Target, a TOBE domain-containing protein from Actinomycetota: MSVEHLGIGEVAQALGVSIDTLRRWERNGRLTFERQGNRRVLRVDELRRLLDDGRPRHVSSAPNHWAGTVVAVHVDGLMAQVELACGDVRVTALMTRDSAEELHLRPGRSATAVVSAAHVTVEVDAPAVAP

Starting antibody Fv: VH: DVQLQESGPSLVKPSQTLSLTCSVTGDTDSEDTWSWIRKFPGNRLEYMGYVFYGGLTYYNPSLKSRISITRDTSKNQYYLDLNSVTTEDTATYYCANLFKGYWGQGTLVTVSA VL: DIVLTQSPATLSVTPGNSVSLSCRASQSVFSELHWYQQKSHESPRLLIKAATELESGIPSRFSGSGSGTDFTLSINSVETEDFGMYFCQQSLGPLKTFGGGTKLEIK

Predicted complex (target, then binder):
Amino acid sequence: MSVEHLGIGEVAQALGVSIDTLRRWERNGRLTFERQGNRRVLRVDELRRLLDDGRPRHVSSAPNHWAGTVVAVHVDGLMAQVELACGDVRVTALMTRDSAEELHLRPGRSATAVVSAAHVTVEVDAPAVAP
Amino acid sequence: DVQLQESGPSLVKPSQTLSLTCSVTGDTDSEDTWSWIRKFPGNRLEYMGYVFYGGLTYYNPSLKSRISITRDTSKNQYYLDLNSVTTEDTATYYCANLFKGYWGQGTLVTVSA
Amino acid sequence: DIVLTQSPATLSVTPGNSVSLSCRASQSVFSELHWYQQKSHESPRLLIKAATELESGIPSRFSGSGSGTDFTLSINSVETEDFGMYFCQQSLGPLKTFGGGTKLEIK
Repeated sequence: MSVEHLGIGEVAQALGVSIDTLRRWERNGRLTFERQGNRRVLRVDELRRLLDDGRPRHVSSAPNHWAGTVVAVHVDGLMAQVELACGDVRVTALMTRDSAEELHLRPGRSATAVVSAAHVTVEVDAPAVAP
Repeated sequence: DVQLQESGPSLVKPSQTLSLTCSVTGDTDSEDTWSWIRKFPGNRLEYMGYVFYGGLTYYNPSLKSRISITRDTSKNQYYLDLNSVTTEDTATYYCANLFKGYWGQGTLVTVSA
Repeated sequence: DIVLTQSPATLSVTPGNSVSLSCRASQSVFSELHWYQQKSHESPRLLIKAATELESGIPSRFSGSGSGTDFTLSINSVETEDFGMYFCQQSLGPLKTFGGGTKLEIK
């Protein structure tokens, strides 16, 4: 059973945006197309989800940049754990030891944590009305 | 690199059809859009429309009843037809790939009796 | 139609000084705003794409900022070759629109 797909031109028409906008959104990680040969395609059910989430469909989550100061670097073998103080928030990053050395990460250094919106998890308290 | 060049008549009489050709050379992307833009006297730019693969087009609503944009993929050529022209259609006409920032040199078309 | 309003219409500057050109959109175009330079008898030249991205081959004295409805093109230390017309252009919808332009001229 084949899955129906649309080309980027039809997707642009359905979303009311330009083809150029969609290509730029893909480049920036805000939308992902499959490939059939050298052409971008999107599943019809994925398009339906985009339309159902609201209009205009735009990426509302910018890349998360949290400027801060390195407060600790913990090296264990090939890996380094880097802790940043970003205002009142403590951010932990894991990278290779070589990467941490290349970036010259040490306590007191200014650094920015960058996190893709796709990797941010959101949690809420349990509903108060549901016993 | 990609190069675009407009060609066609420089003088068209009112009520006739303005027909221009955009010839594209160089390395192109199968998902490029090919647009026509015109610049009126007084430096106002107006987007006219585009053609895409599969015959997909978009036309500026202000021109929709008069405009046709077509392509010949084998020749890598793109065509503008603007019907029933008036002196208000006098402009410099450009073809362009706006996503990549490529523009033709432009061709001045004067509509005069 | 998304209307782009550029100000000022004309900006006179002494070479070596810095300038900022404004483009305001009638509705949010997010970052889908581009800047062009056009000199007399030449085709438009893309300077900045997606509000802030400097096009390859464009001098670093050009920079773009803004998002949504308010956008700025900045030229740090204007050179004599920079005089001419500057246009903003939005690409959010299929109908592209252009600003009316700012003429940068020698003071």

The site spans the target's helical residues I8, G9, I19 to T21, R23 to W25, R27 and N28, loop residues G16 to S18 and N38, and strand residues R39 and R40. Antibody residues are marked VH or VL and numbered sequentially along each chain; unmarked residues are the target's. Every structure and binding effect here is a model's prediction, not an experimental measurement.

## Trial 1: VH 30, VH 53, VL 49

VH S30 hydrogen-bonds to N38, VH Y53 rests against R39, and VL K49 sits near the like-charged R27. What follows from S to P at position 30, Y to E at position 53 and K to T at position 49?

Result: Predicted binding is improved, and all three are kept. VH P30 and VH E53 contact R39, the latter through a salt bridge, while VL T49 meets R24. Better charge matching probably helps, though no substitution can be credited alone.

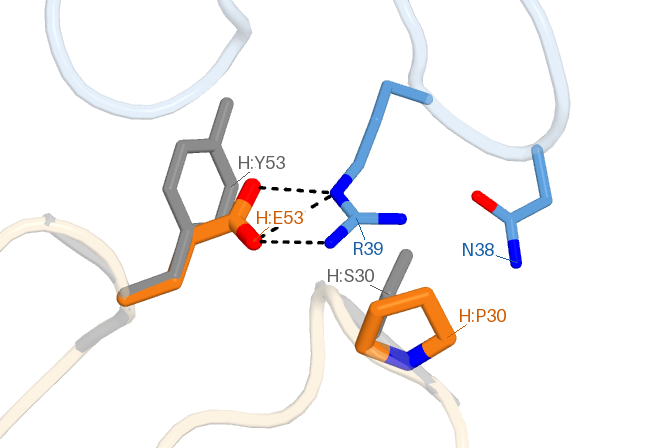
VH Y to E at position 53 and S to P at position 30 near N38 and R39, with old side chains gray, new ones orange and target residues blue. These views use one predicted model apiece and draw its polar contacts as dashes; the description keeps to bonds found in a majority of the models.

## Trial 2: VL 93

VL G93 only grazes G16, V17 and S18. What does G to V at position 93 do?

Result: The variant outperforms in silico and becomes the running best. Valine also just skims the target, but VL P94 now lies against V17 and S18, and VL K96 forms a salt bridge with D20. VL E32 loses its hydrogen bond to T21. Replacing flexible glycine may reposition the loop.

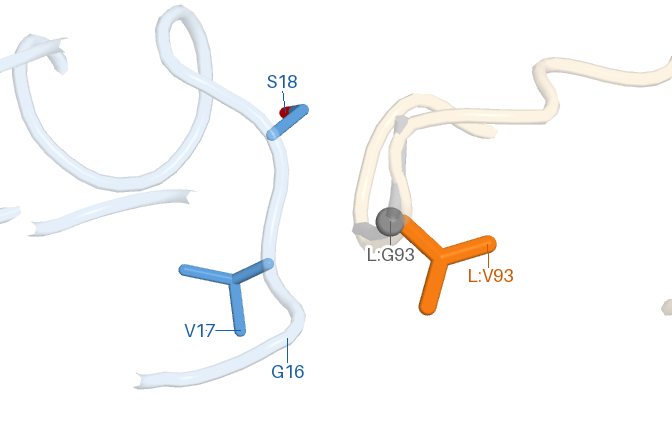
VL G to V at position 93, beside G16, V17 and S18.

## Trial 3: VL 94

VL P94 lies against V17 and S18. How does P to H at position 94 fare?

Result: Predicted binding is essentially unchanged, so proline stays. Histidine touches A12 and V17 and hydrogen-bonds to the V17 backbone, but losing the salt bridge from VL K96 to D20 may offset this.

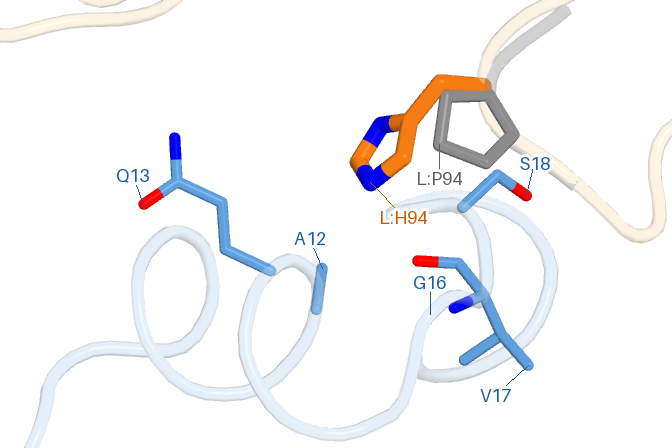
VL P to H at position 94, near A12, V17 and S18.

## Trial 4: VL 30

VL F30 has no consistent target contact in the running best. Does F to H at position 30 matter?

Result: The substitution is predicted to be harmless but is not kept. Histidine finds no stable partner either.

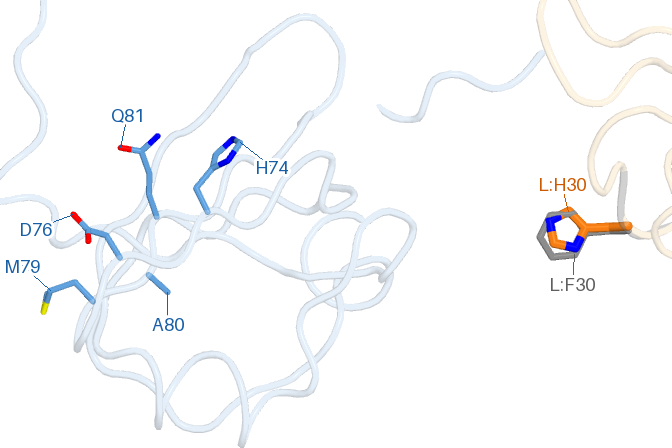
VL F to H at position 30, with H74, D76 and M79.

## Trial 5: VL 92

The backbone of VL L92 hydrogen-bonds to S18 and T21. What about L to F at position 92?

Result: The prediction is about level, and leucine remains. Phenylalanine keeps those bonds and adds packing against V17 and T21, perhaps cancelled by loss of the salt bridge from VL K96 to D20.

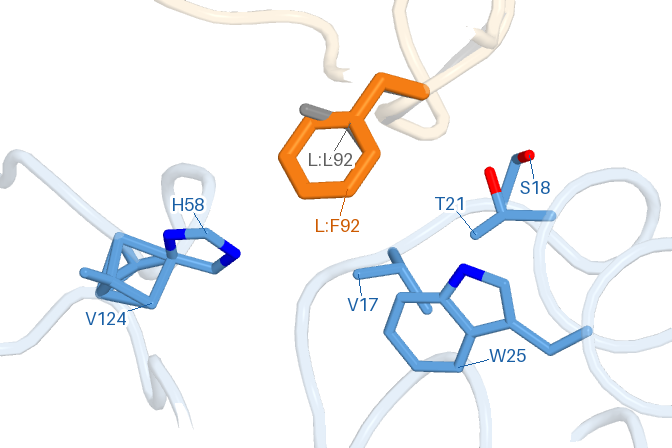
VL L to F at position 92, near V17, S18 and T21.

## Trial 6: VH 56

VH L56 sits against G9. What comes of L to R at position 56?

Result: Predicted binding barely moves, and the running best stands. Arginine still touches G9 and hydrogen-bonds to Q13, while VH F52 loses contact with G9, apparently an even trade.

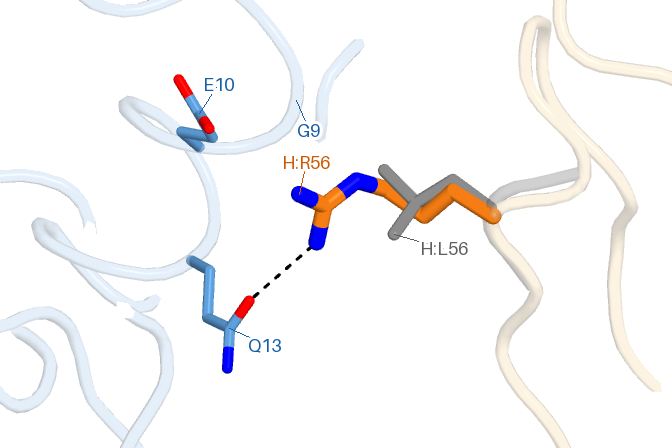
VH L to R at position 56, near G9, E10 and Q13.

## Trial 7: VH 29, VH 32, VL 28

VH D29 and VH D32 form salt bridges with R23, while VL S28 has no regular partner. What happens with D to S at position 29, D to L at position 32 and S to A at position 28?

Result: Predicted binding is sharply reduced, and all three are dropped. The model cannot place the antibody reliably, so new contacts are unknown. Removing the acids around R23 is the likely cause, but the substitutions are not tested separately.

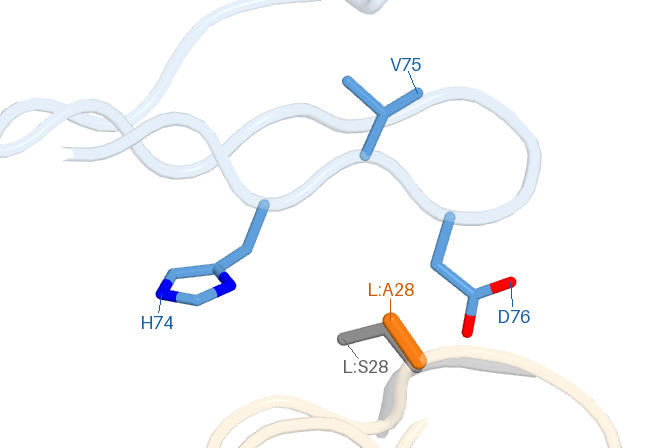
VL S to A at position 28, with H74, V75 and D76.

## Trial 8: VH 58

VH Y58 makes no lasting target contact. What is the effect of Y to G at position 58?

Result: This design comes out ahead in the prediction and is carried forward. Glycine makes no contact either; VL K96 gains packing against D20, and VH Y50 leaves I19. These shifts do not clearly explain the gain.

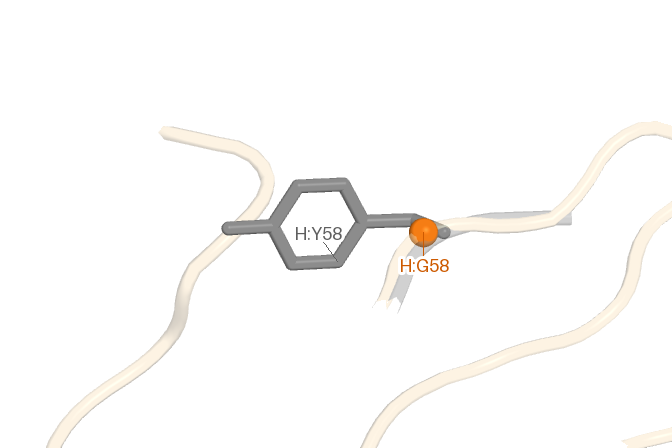
VH Y to G at position 58, with no target residue close enough to draw.

## Trial 9: VL 54

VL L54 lies away from the target. What does L to S at position 54 bring?

Result: Predicted binding is about the same, so leucine stays. Serine is also out of reach, and VH F99 loses contact with R27 at no evident cost.

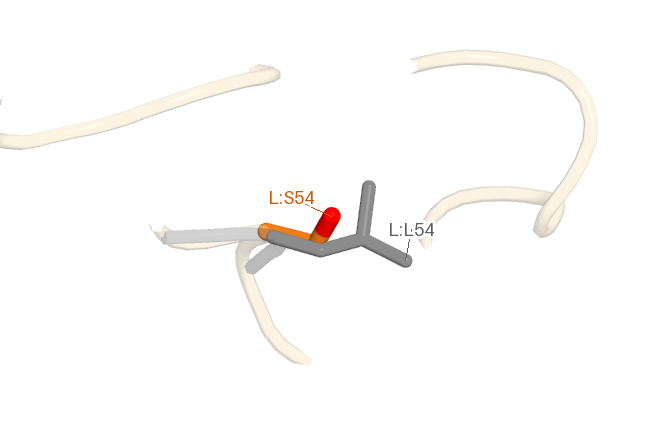
VL L to S at position 54, with no target residue near enough to show.

## Trial 10: VH 100

VH K100 places a positive charge near R23. How does K to G at position 100 compare?

Result: It is predicted to be neutral and is not adopted. The like-charge pairing disappears and VH D29 gains a salt bridge with R40, but VH F52 loses I8 and VH L56 loses G9. These effects may cancel.

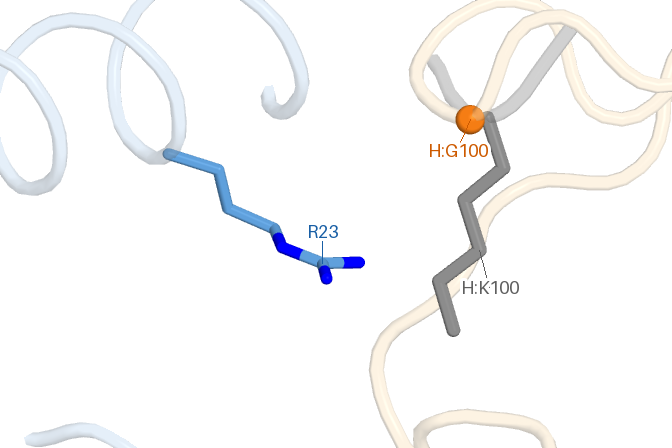
VH K to G at position 100, near R23.

## Trial 11: VL 30

VL F30 still lacks a steady partner. What about F to L at position 30?

Result: Predicted binding holds level, and phenylalanine remains. Leucine merely brushes W25. Together with the histidine trial, this suggests a tolerant position.

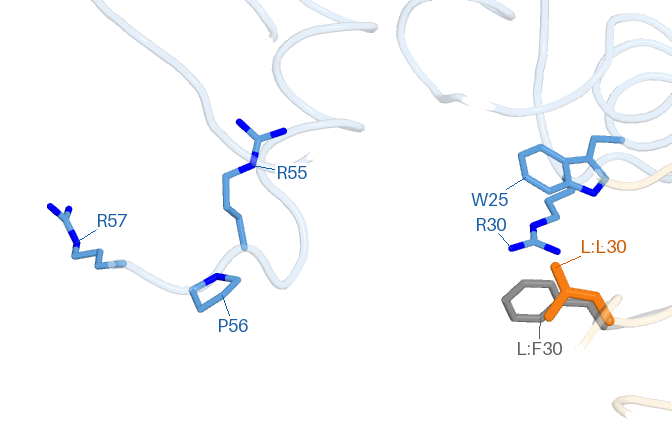
VL F to L at position 30, near W25, R30 and R55.

## Trial 12: VH 99

VH F99 packs against D20, R23, R24 and R27. What does F to D at position 99 do?

Result: The variant is a poorer predicted binder and is set aside. Aspartate forms salt bridges with R23, R24 and R27 but sits near the like-charged D20. That repulsion and the loss of the ring's broad surface probably outweigh the new pairings.

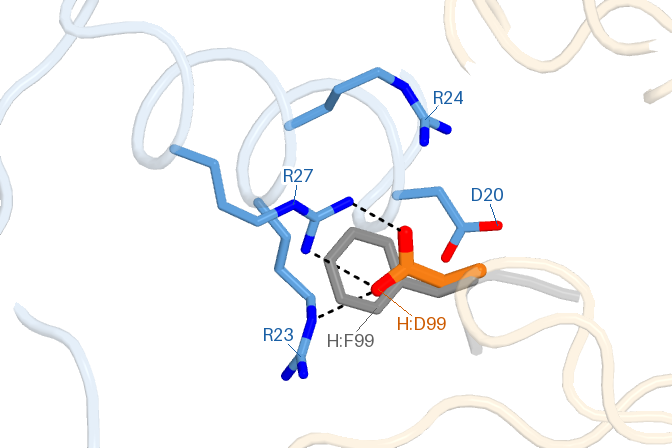
VH F to D at position 99, among D20, R23, R24 and R27.

## Trial 13: VH 31

VH E31 touches I8, R39 and R40, forms a salt bridge with R40, and hydrogen-bonds to R23 and the R40 backbone. What follows from E to T at position 31?

Result: The substitution is predicted to be severely harmful, so glutamate stays. Threonine still hydrogen-bonds to R23 and R40 but loses the salt bridge and the contacts with I8 and R39. VH P30 and VH E53 also let go of R39. Glutamate's length and charge seem to anchor this region.

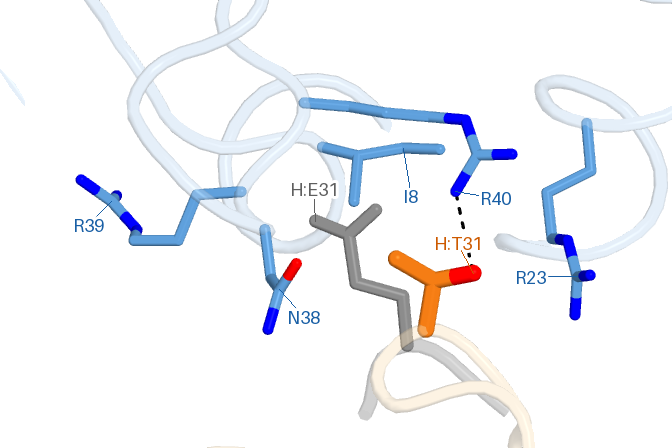
VH E to T at position 31, near I8, R23, R39 and R40.

## Trial 14: VL 32

VL E32 rests against T21 and forms a salt bridge with R24. How does E to D at position 32 fare?

Result: It underperforms in silico and is discarded. The salt bridge survives, but the T21 contact goes, as does a hydrogen bond from VH T33 to D20. Aspartate has the same charge but is probably too short.

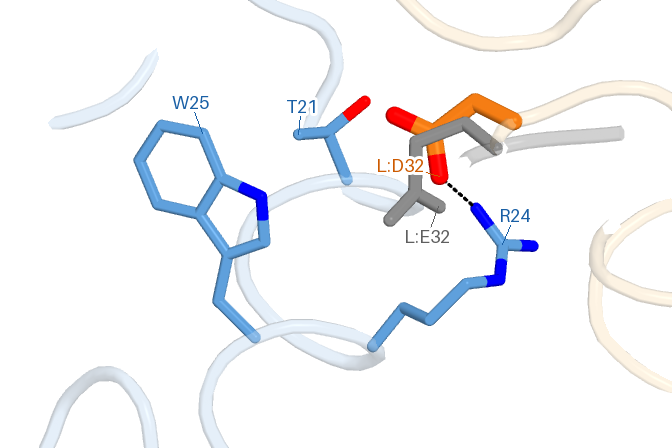
VL E to D at position 32, near T21, R24 and W25.

## Trial 15: VH 52, VH 99, VL 92

VH F52 covers I8, G9 and I19; VH F99 meets D20, R23, R24 and R27; and the VL L92 backbone bonds to S18 and T21. What comes of F to L at position 52, F to Y at position 99 and L to F at position 92?

Result: The combination comes out behind in the prediction, and none of it is kept. VH L52 reaches only I19, VH Y99 misses R27, and VL F92 again adds packing against V17 and T21. Since VL F92 alone is predicted to be neutral, the VH substitutions are the likelier cause, though their shares are unknown.

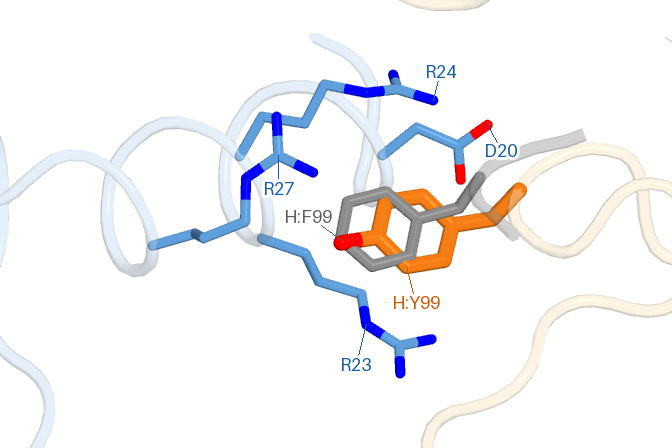
VH F to Y at position 99, among D20, R23, R24 and R27.

## The overall best

The best design comes from trial 8 and carries VH P30, E53 and G58 with VL T49 and V93. It is a far better predicted binder than the start, with moderate confidence in its modelled interface.

Final sequence: VH: DVQLQESGPSLVKPSQTLSLTCSVTGDTDPEDTWSWIRKFPGNRLEYMGYVFEGGLTGYNPSLKSRISITRDTSKNQYYLDLNSVTTEDTATYYCANLFKGYWGQGTLVTVSA VL: DIVLTQSPATLSVTPGNSVSLSCRASQSVFSELHWYQQKSHESPRLLITAATELESGIPSRFSGSGSGTDFTLSINSVETEDFGMYFCQQSLVPLKTFGGGTKLEIK

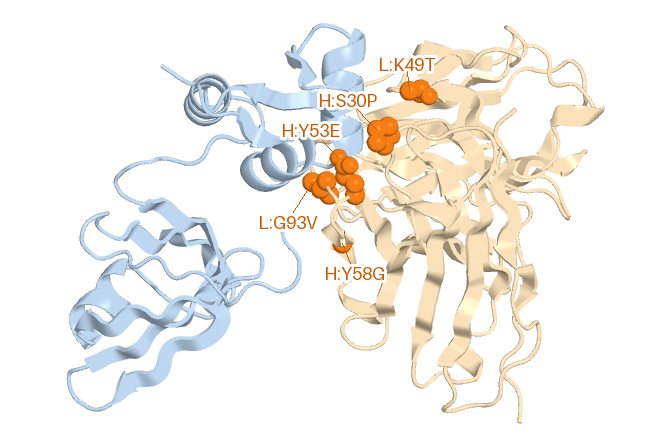
The final complex, with the target pale blue, the binder pale orange and side chains that differ from the start as orange spheres.

## What this target wants

The predictions favor acids facing the target's arginines. The clearest cases are the long glutamates at VH 31, for R40, and VL 32, for R24 and T21. Aspartates at VH 29 and 32 for R23, and glutamate at VH 53 for R39, have support only from combined substitutions.

They also favor phenylalanine at VH 99 and probably at VH 52, over I8, G9 and I19. The backbone of VL 91 and 92 holds S18 and T21, with valine preferred to glycine at VL 93. Glycine is preferred to tyrosine at VH 58, for unclear reasons, while VL 30 tolerates variety.

The predictions argue against shortening the glutamates at VH 31 and VL 32, stripping the acids around R23, or placing aspartate at VH 99, where the target has a negative charge of its own in D20.